A phenylalanine on a β-strand, the only one in the site, is the most distinctive residue of the surface considered here on a DUF4440 domain-containing protein from Pseudomonadota. Around it lie other strand residues, a largely charged helix and proline-containing loops. The binder is an antibody Fv. All structures and outcomes described are computed predictions, and none rests on a binding measurement.

Target sequence: MDDRQTIVRANVLKAAVEDLLNNRQLSVEEAMDRHFSPDFRQCTNGFREDRTAVSERIVQLREDLQHATFVVRDEFCCGNRYAQRHTIALAMRHGPALALNVYVFAERDADGRFLWIDEAVHPAAVA

Starting design: VH: EVQLVQSGAEVKKPGASVKVSCKASGYNMIYRQLSWVRQAPGQRLEWMGYIDPKDEDTKYNEKFTGRVTITRDTSASTAYMELSSLRSEDTAVYYCARGRPLLFPPFGNILVYWGQGTLVTVSS VL: DIQMTQSPSSLSASVGDRVTITCRASQDIQYAINWYQQKPGKAPKLLLYYAIYLRSGVPSRFSGSGSGTDYTLTISSLQPEDFATYFCQQGLTPPLTFGGGTKVEIK

Structure prediction before any mutation:
Amino acid sequence: MDDRQTIVRANVLKAAVEDLLNNRQLSVEEAMDRHFSPDFRQCTNGFREDRTAVSERIVQLREDLQHATFVVRDEFCCGNRYAQRHTIALAMRHGPALALNVYVFAERDADGRFLWIDEAVHPAAVA
Amino acid sequence: EVQLVQSGAEVKKPGASVKVSCKASGYNMIYRQLSWVRQAPGQRLEWMGYIDPKDEDTKYNEKFTGRVTITRDTSASTAYMELSSLRSEDTAVYYCARGRPLLFPPFGNILVYWGQGTLVTVSS
Amino acid sequence: DIQMTQSPSSLSASVGDRVTITCRASQDIQYAINWYQQKPGKAPKLLLYYAIYLRSGVPSRFSGSGSGTDYTLTISSLQPEDFATYFCQQGLTPPLTFGGGTKVEIK
Repeated sequence: MDDRQTIVRANVLKAAVEDLLNNRQLSVEEAMDRHFSPDFRQCTNGFREDRTAVSERIVQLREDLQHATFVVRDEFCCGNRYAQRHTIALAMRHGPALALNVYVFAERDADGRFLWIDEAVHPAAVA
Repeated sequence: EVQLVQSGAEVKKPGASVKVSCKASGYNMIYRQLSWVRQAPGQRLEWMGYIDPKDEDTKYNEKFTGRVTITRDTSASTAYMELSSLRSEDTAVYYCARGRPLLFPPFGNILVYWGQGTLVTVSS
Repeated sequence: DIQMTQSPSSLSASVGDRVTITCRASQDIQYAINWYQQKPGKAPKLLLYYAIYLRSGVPSRFSGSGSGTDYTLTISSLQPEDFATYFCQQGLTPPLTFGGGTKVEIK
């Protein structure tokens, strides 16, 4: 019996990040509510944040960010489990540009919202 | 243009206190960390602490805990560092520097803009 | 606290030389290293952040590299205006800590 279809869902995390960083018609909390569980937690390079800490950090980022360019390199889903790899470039209003390579493991709830994200982040070359 | 302009040089006696000001322009002080860093003659830079956008989120280097207080007056766009119970080894140039908020932990704390420095001389 | 060990403490070089300055952190700092230039009587100036990124306006002869505990600042072709002291700084966790500095003197 084969009931383990893997569905590649294009741009799931990209859509979330676009709403958080580029879609200025949404508040950060509205973007968070759309894509993330009320109990969302994030771990980046071993540093843990709850939903409130992530939201506050994104609010602060929006003040300095001009535009984020998000390029999906790989994306896989299996049931509620999610894996993704991307490059993100941040054009900053008042500082140097930044680029990162990001490797993601996550789980989503039945509504498709992220329950947790565990990610590794490295610097990338800025073109 | 972001600028940090500090108060002038001070001469103090041992046991006194000093309060150095840092007036910020070109940004809103509530959106960025501000750090204080000192440099004794011929020595490395030494981080003293910062004030986070939330008032209760000051963090101090334990070397100075009990003697250093960092505050800000947002309406005057001015931050302050007060160092009490001064000793001769507190003779240094004191800098304010604007931090960058963490986007993700890998960015860390970056000191992008620096004040011109304030020489504090402690002598009898 | 994360200790930063910087070497050499000083060096003399000619205009056009390649200069390499190293910092070793007492633990993995995950690229959270910044480099500053300080000229006598002046405040430090940020040159590089997050190991490899140049601040706007910094000449391309400056570059950074490294990972984990070991990081390097390179000046590919030393210029007369590069006479200064250079400091590394870890920004991973407070207390923020600086290297001891490298004084670059031009022959």

Numbering is sequential along each chain, rather than by an antibody scheme. Binder residues are marked VH or VL, and unmarked residues belong to the target. Each variant is compared with the baseline, the best design up to that point. The first baseline is the starting design, whose position on the target is uncertain.

A variant combining VL Y31I in CDR-L1 with VL Y53G in CDR-L2 ranks lower. Neither it nor the baseline docks reliably, so there are no contacts to explain the result. Both edits remove an aromatic ring, but their effects cannot be separated.

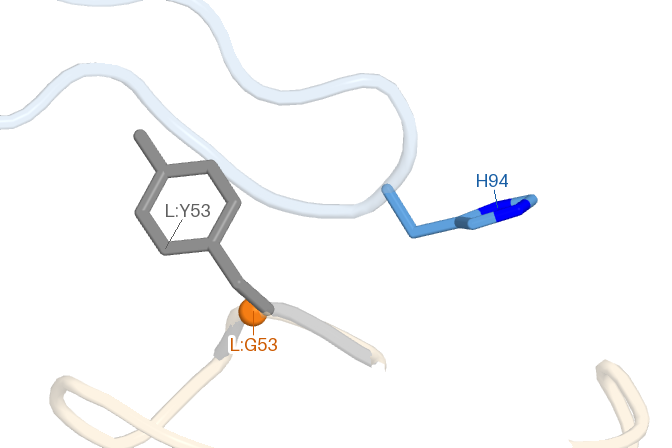
VL Y53G near target H94, with the old binder laid onto the new pose; in close-ups the old side chain is gray, the new one orange and target residues blue. In every panel, a dashed line is a polar contact in that particular model; the description keeps to bonds found in a majority of the models.

With VL Y50L and VL Y53F, both in CDR-L2, the design ranks higher. A defined pose now emerges, in which VL F53 lies against A99, P123 and V126 and VL L50 grazes P123. This nonpolar patch plausibly suits side chains without hydroxyl groups, although neither edit can be credited alone. Both enter the baseline.

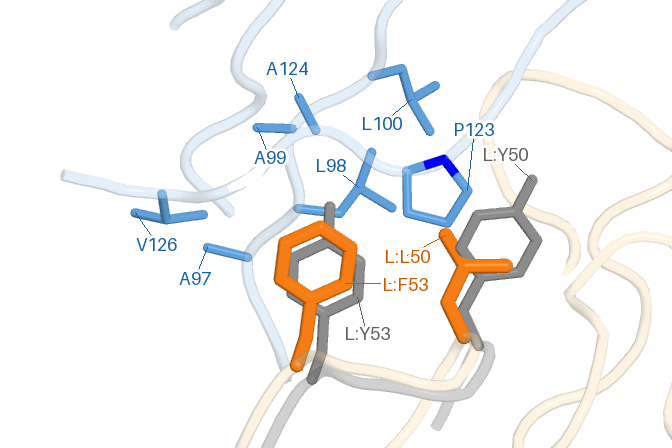
VL Y50L and VL Y53F beside target A99, P123 and V126.

The framework edit VL Y49F leaves the rank about the same. The tyrosine rests on P96 and A97 and hydrogen-bonds to the A97 backbone, whereas phenylalanine touches P96 and L98 without that bond. Elsewhere, VH P101 gains Q60 and VH V112 loses P96. These exchanges may roughly cancel, and the tyrosine stays.

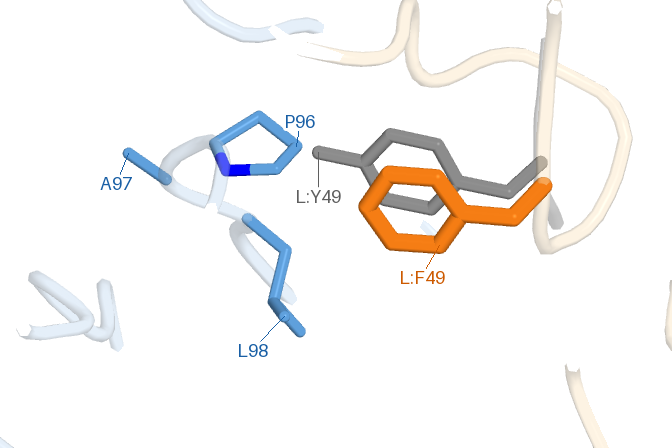
VL Y49F next to target P96, A97 and L98.

VH Y31F, in CDR-H1, ranks about level with the baseline. The tyrosine leans on E63, but phenylalanine finds no stable partner, and VH R32 stops packing against D64. The tyrosine's contact apparently contributes little. The edit is not kept.

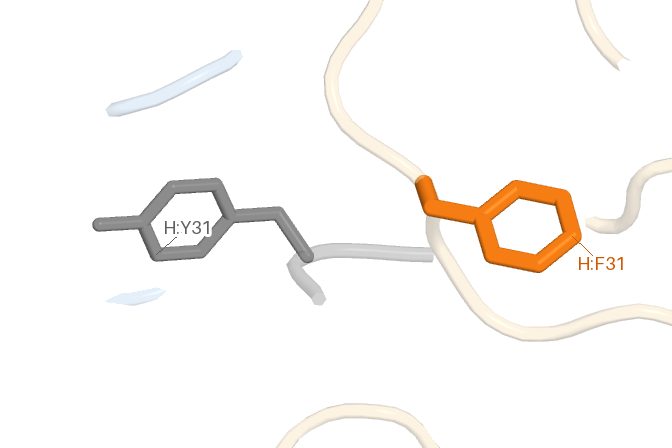
VH Y31F, with the old binder laid onto the new pose and no target residue near enough to draw.

The variant carrying VH R100Q in CDR-H3 ranks higher. Arginine only brushes D64, M92, H94, G95 and P96, while glutamine settles onto P96. Hydrogen bonds also appear from VH R32 to the Q60 backbone and from VH Y113 to the H94 backbone. A shorter, neutral side chain probably fits this largely uncharged loop better than an arginine that forms no salt bridge. VH Q100 is carried forward.

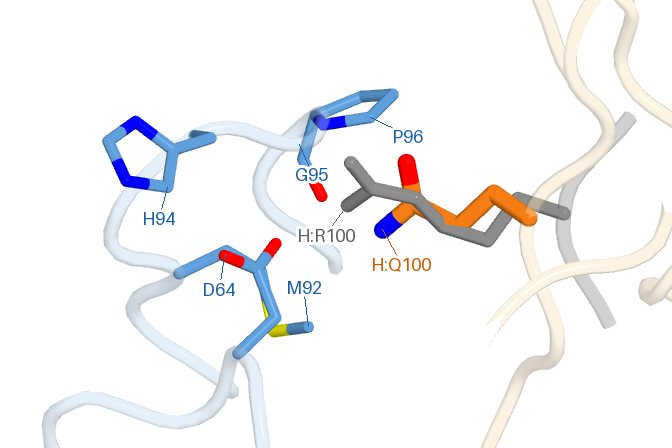
VH R100Q among target D64, M92, H94, G95 and P96.

Pairing VH D52N in CDR-H2 with VH L103Q in CDR-H3 gives a lower rank. VH position 52 has no lasting target contact in either form. At VH 103, the backbone hydrogen bond to R57 and the packing on L61 survive, but contact with I88 goes, while VL L50 moves against P123. A polar amide among aliphatic residues is a likely cost, though the edits are not tested separately.

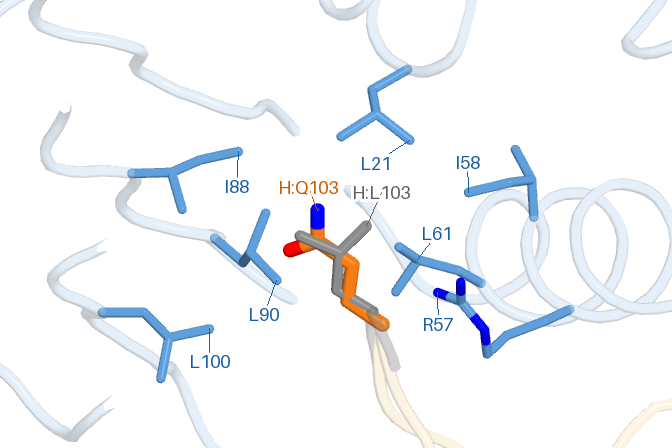
VH L103Q amid target L21, R57, L61, I88 and L90.

VL Y31H also ranks lower. The tyrosine lies against H122 and P123, whereas histidine holds no consistent contact and the pose shifts. VH R32 loses its bond to Q60, VH Q100 leaves P96 and VH L103 leaves I88. A large ring in this part of CDR-L1 may therefore help to orient the whole Fv.

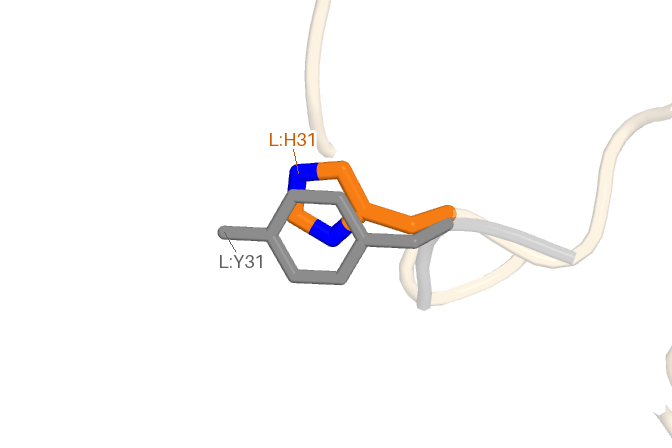
VL Y31H, with the old binder laid onto the new pose and no target residue within drawing range.

Introducing VH Y31I yields a design that ranks higher. Isoleucine makes only glancing contact with E63, where tyrosine packs, and the gains lie elsewhere: VH Y27 meets H94, VH D52 hydrogen-bonds to Q60 and VH R98 forms a salt bridge with D64. The backbone bonds made by VH R32 and VH Y113 disappear. Since phenylalanine brings no benefit here, the smaller side chain may be what lets neighbouring residues settle against the helix. This variant becomes the baseline.

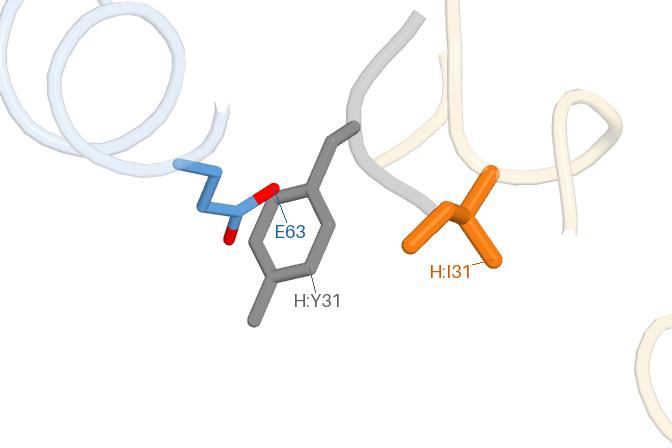
VH Y31I beside target E63, with the old binder laid onto the new pose.

The reversion VH Q100R ranks lower. Both side chains pack on P96 and hydrogen-bond to its backbone, and arginine even adds M92. However, VH R32 and VH P101 lose their packing on D64, and VH D52 loses its bond to Q60. Glutamine is thus preferred in two backgrounds, perhaps because arginine's length or charge disturbs the nearby helix contacts.

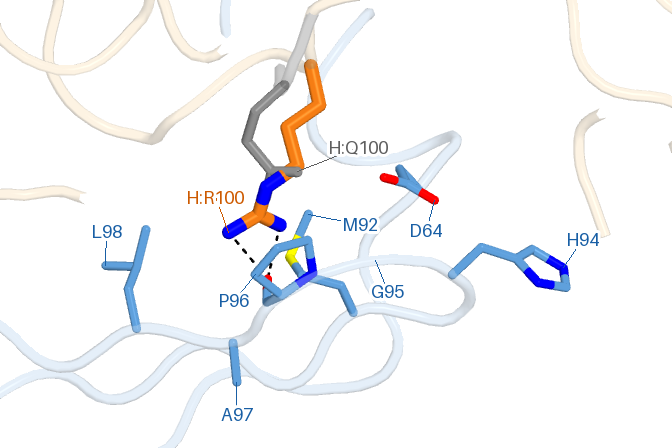
VH Q100R with target D64, M92 and the loop from H94 to L98.

Together, the CDR-H3 edits VH L102F and VH F104W make no appreciable difference to the rank. VH F102 only skims R57, on which leucine packs. VH W104 retains T44, L100, E119 and V121 and adds a hydrogen bond to E119, but gives up V102. Meanwhile, VH P101 loses L61 and D64, and VH L103 loses I88. The new bond may offset poorer packing around the bulkier rings. Neither edit is retained.

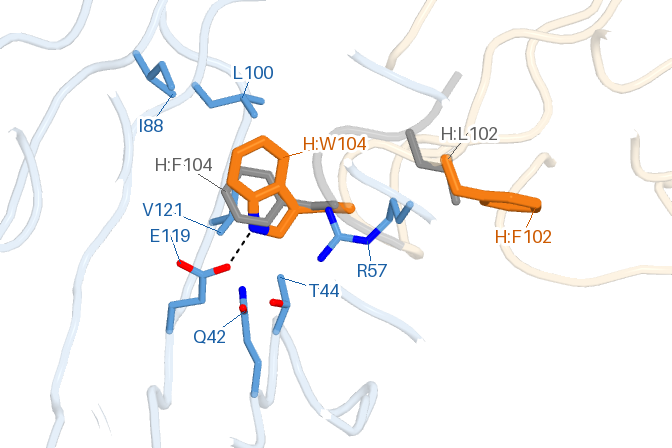
VH L102F and VH F104W against target T44, R57, L100, E119 and V121.

The rank is also essentially unchanged by VH Y27I with VL Y31W. VH I27 takes over the contact with H94, and VL W31 covers H122 and P123 as tyrosine does, while the VH D52 bond to Q60 is lost. Tryptophan's behaviour fits the idea that VL 31 needs a ring larger than histidine's. The baseline stands.

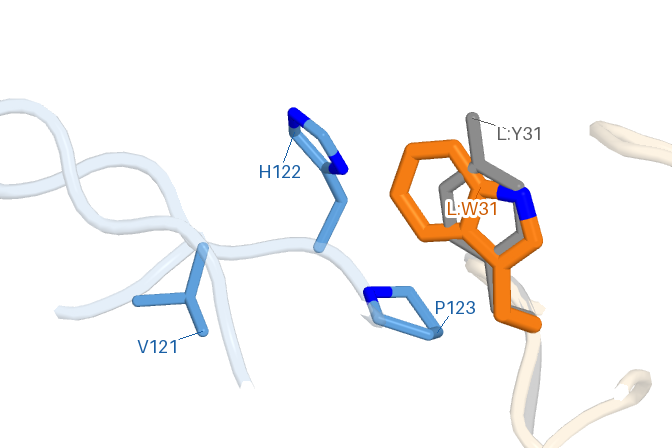
VL Y31W alongside target V121, H122 and P123.

VH P106Q, in CDR-H3, ranks much as the baseline does. Proline contacts T44, N45 and F47, and glutamine keeps only F47. VL L92 also leaves F47, while VH P53 gains Q60. This edge of the interface seems tolerant, and the proline remains.

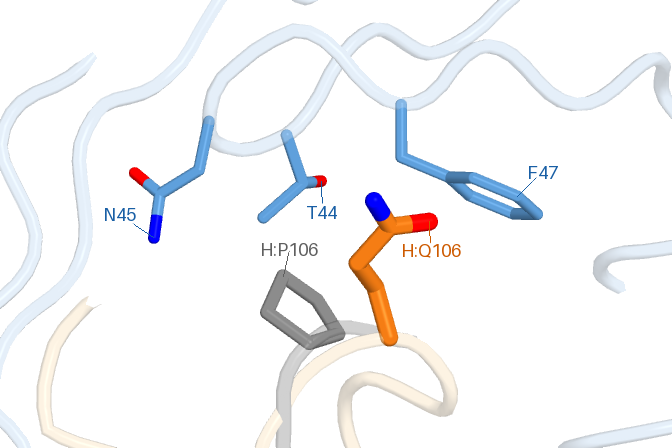
VH P106Q facing target T44, N45 and F47.

At the adjacent position, VH F107Y produces no clear change in rank. Phenylalanine touches L100, V121, H122 and P123, but tyrosine holds only V121, and VH P106 loses T44 and N45. The contacts do not explain why these losses cost so little. The edit is dropped.

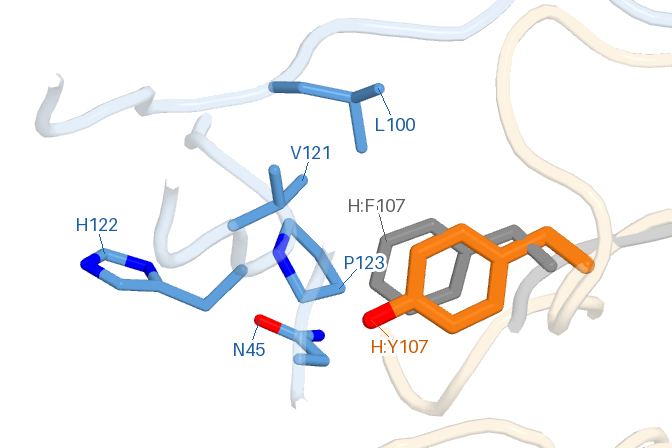
VH F107Y near target L100, V121, H122 and P123.

With VH P101I in CDR-H3, the variant ranks higher. Proline packs on Q60, L61 and D64, and isoleucine on Q60 alone. Around it, VH P53 gains Q60, VH Q100 gains G95 and VH L102 gains L98, while VH D52 loses its bond to Q60 and VH L103 loses L90. Releasing proline's backbone constraint may let CDR-H3 seat better against the target. The edit joins the baseline.

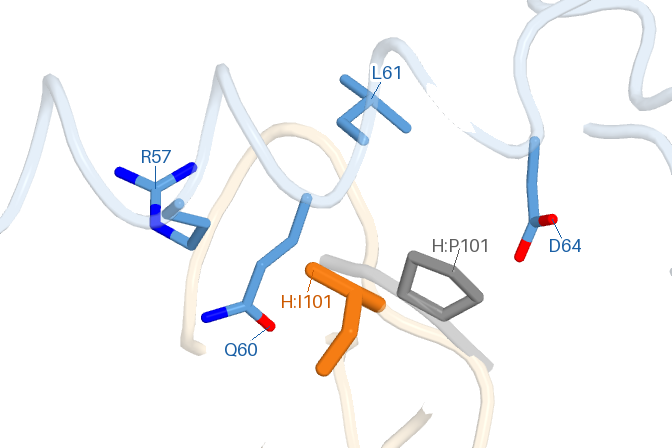
VH P101I by target R57, Q60, L61 and D64.

VH P105G, further along the same loop, ranks lower. Proline sits against E49 and R57, whereas glycine makes only faint contact with F47 and R57, and VH Q100 loses G95. Glycine probably sacrifices both packing surface and rigidity at the loop tip, so the proline is retained.

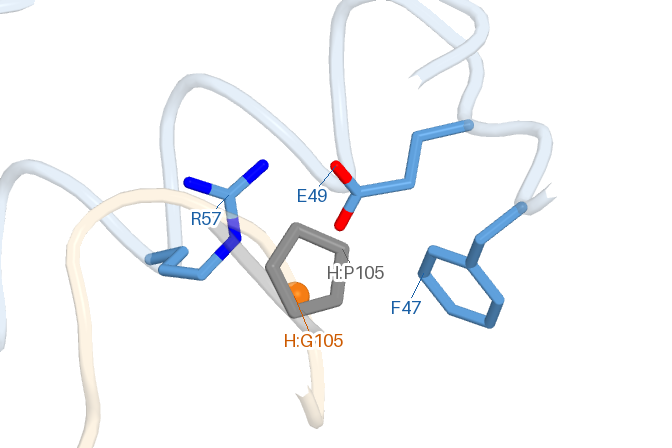
VH P105G near target F47, E49 and R57.

The best design overall carries VH Y31I, VH R100Q, VH P101I, VL Y50L and VL Y53F. It ranks far higher than the starting design, and its interface is predicted with moderate confidence.

Final design: VH: EVQLVQSGAEVKKPGASVKVSCKASGYNMIIRQLSWVRQAPGQRLEWMGYIDPKDEDTKYNEKFTGRVTITRDTSASTAYMELSSLRSEDTAVYYCARGQILLFPPFGNILVYWGQGTLVTVSS VL: DIQMTQSPSSLSASVGDRVTITCRASQDIQYAINWYQQKPGKAPKLLLYLAIFLRSGVPSRFSGSGSGTDYTLTISSLQPEDFATYFCQQGLTPPLTFGGGTKVEIK

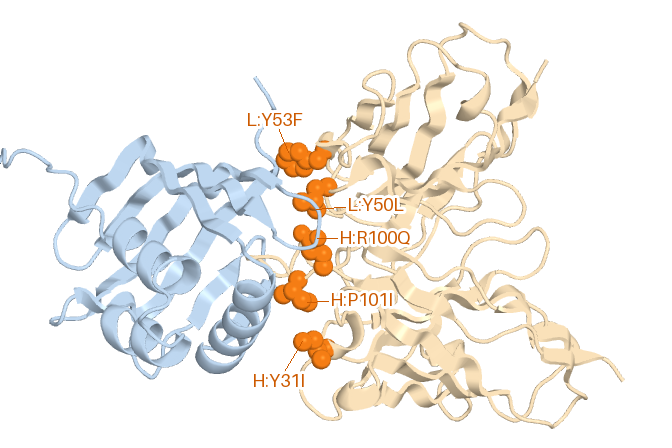
The whole final complex, with the target pale blue, the binder pale orange and side chains that differ from the start as orange spheres.

The predictions favor a hydrophobic CDR-H3 core laid across the strands and adjoining helices. VH L103 supplies an aliphatic side chain for L21, L61 and I88, and VH F104 an aromatic one for T44, L100, V102, E119 and V121. VH P105 holds against E49 and R57, while VH P106 covers T44 and F47 but tolerates glutamine. The acidic helix face is met by positive charges, with VH R32 pairing with E63 and D64, VH R98 with D64, and VH K54 with E56. Near that helix, isoleucine is favored at VH 31 and VH 101.

The loop around P96 is best served by neutral VH Q100, supported by an aromatic ring at VL 49. The P123 region favors a large aromatic at VL 31 and a nonpolar CDR-L2, with VL L50 and VL F53 supported only as a pair. The predictions argue against arginine at VH 100, glycine at VH 105 and histidine at VL 31. Less certainly, because each is tested only alongside another edit, they also disfavor a polar side chain at VH 103 and removal of the rings at VL 31 and VL 53.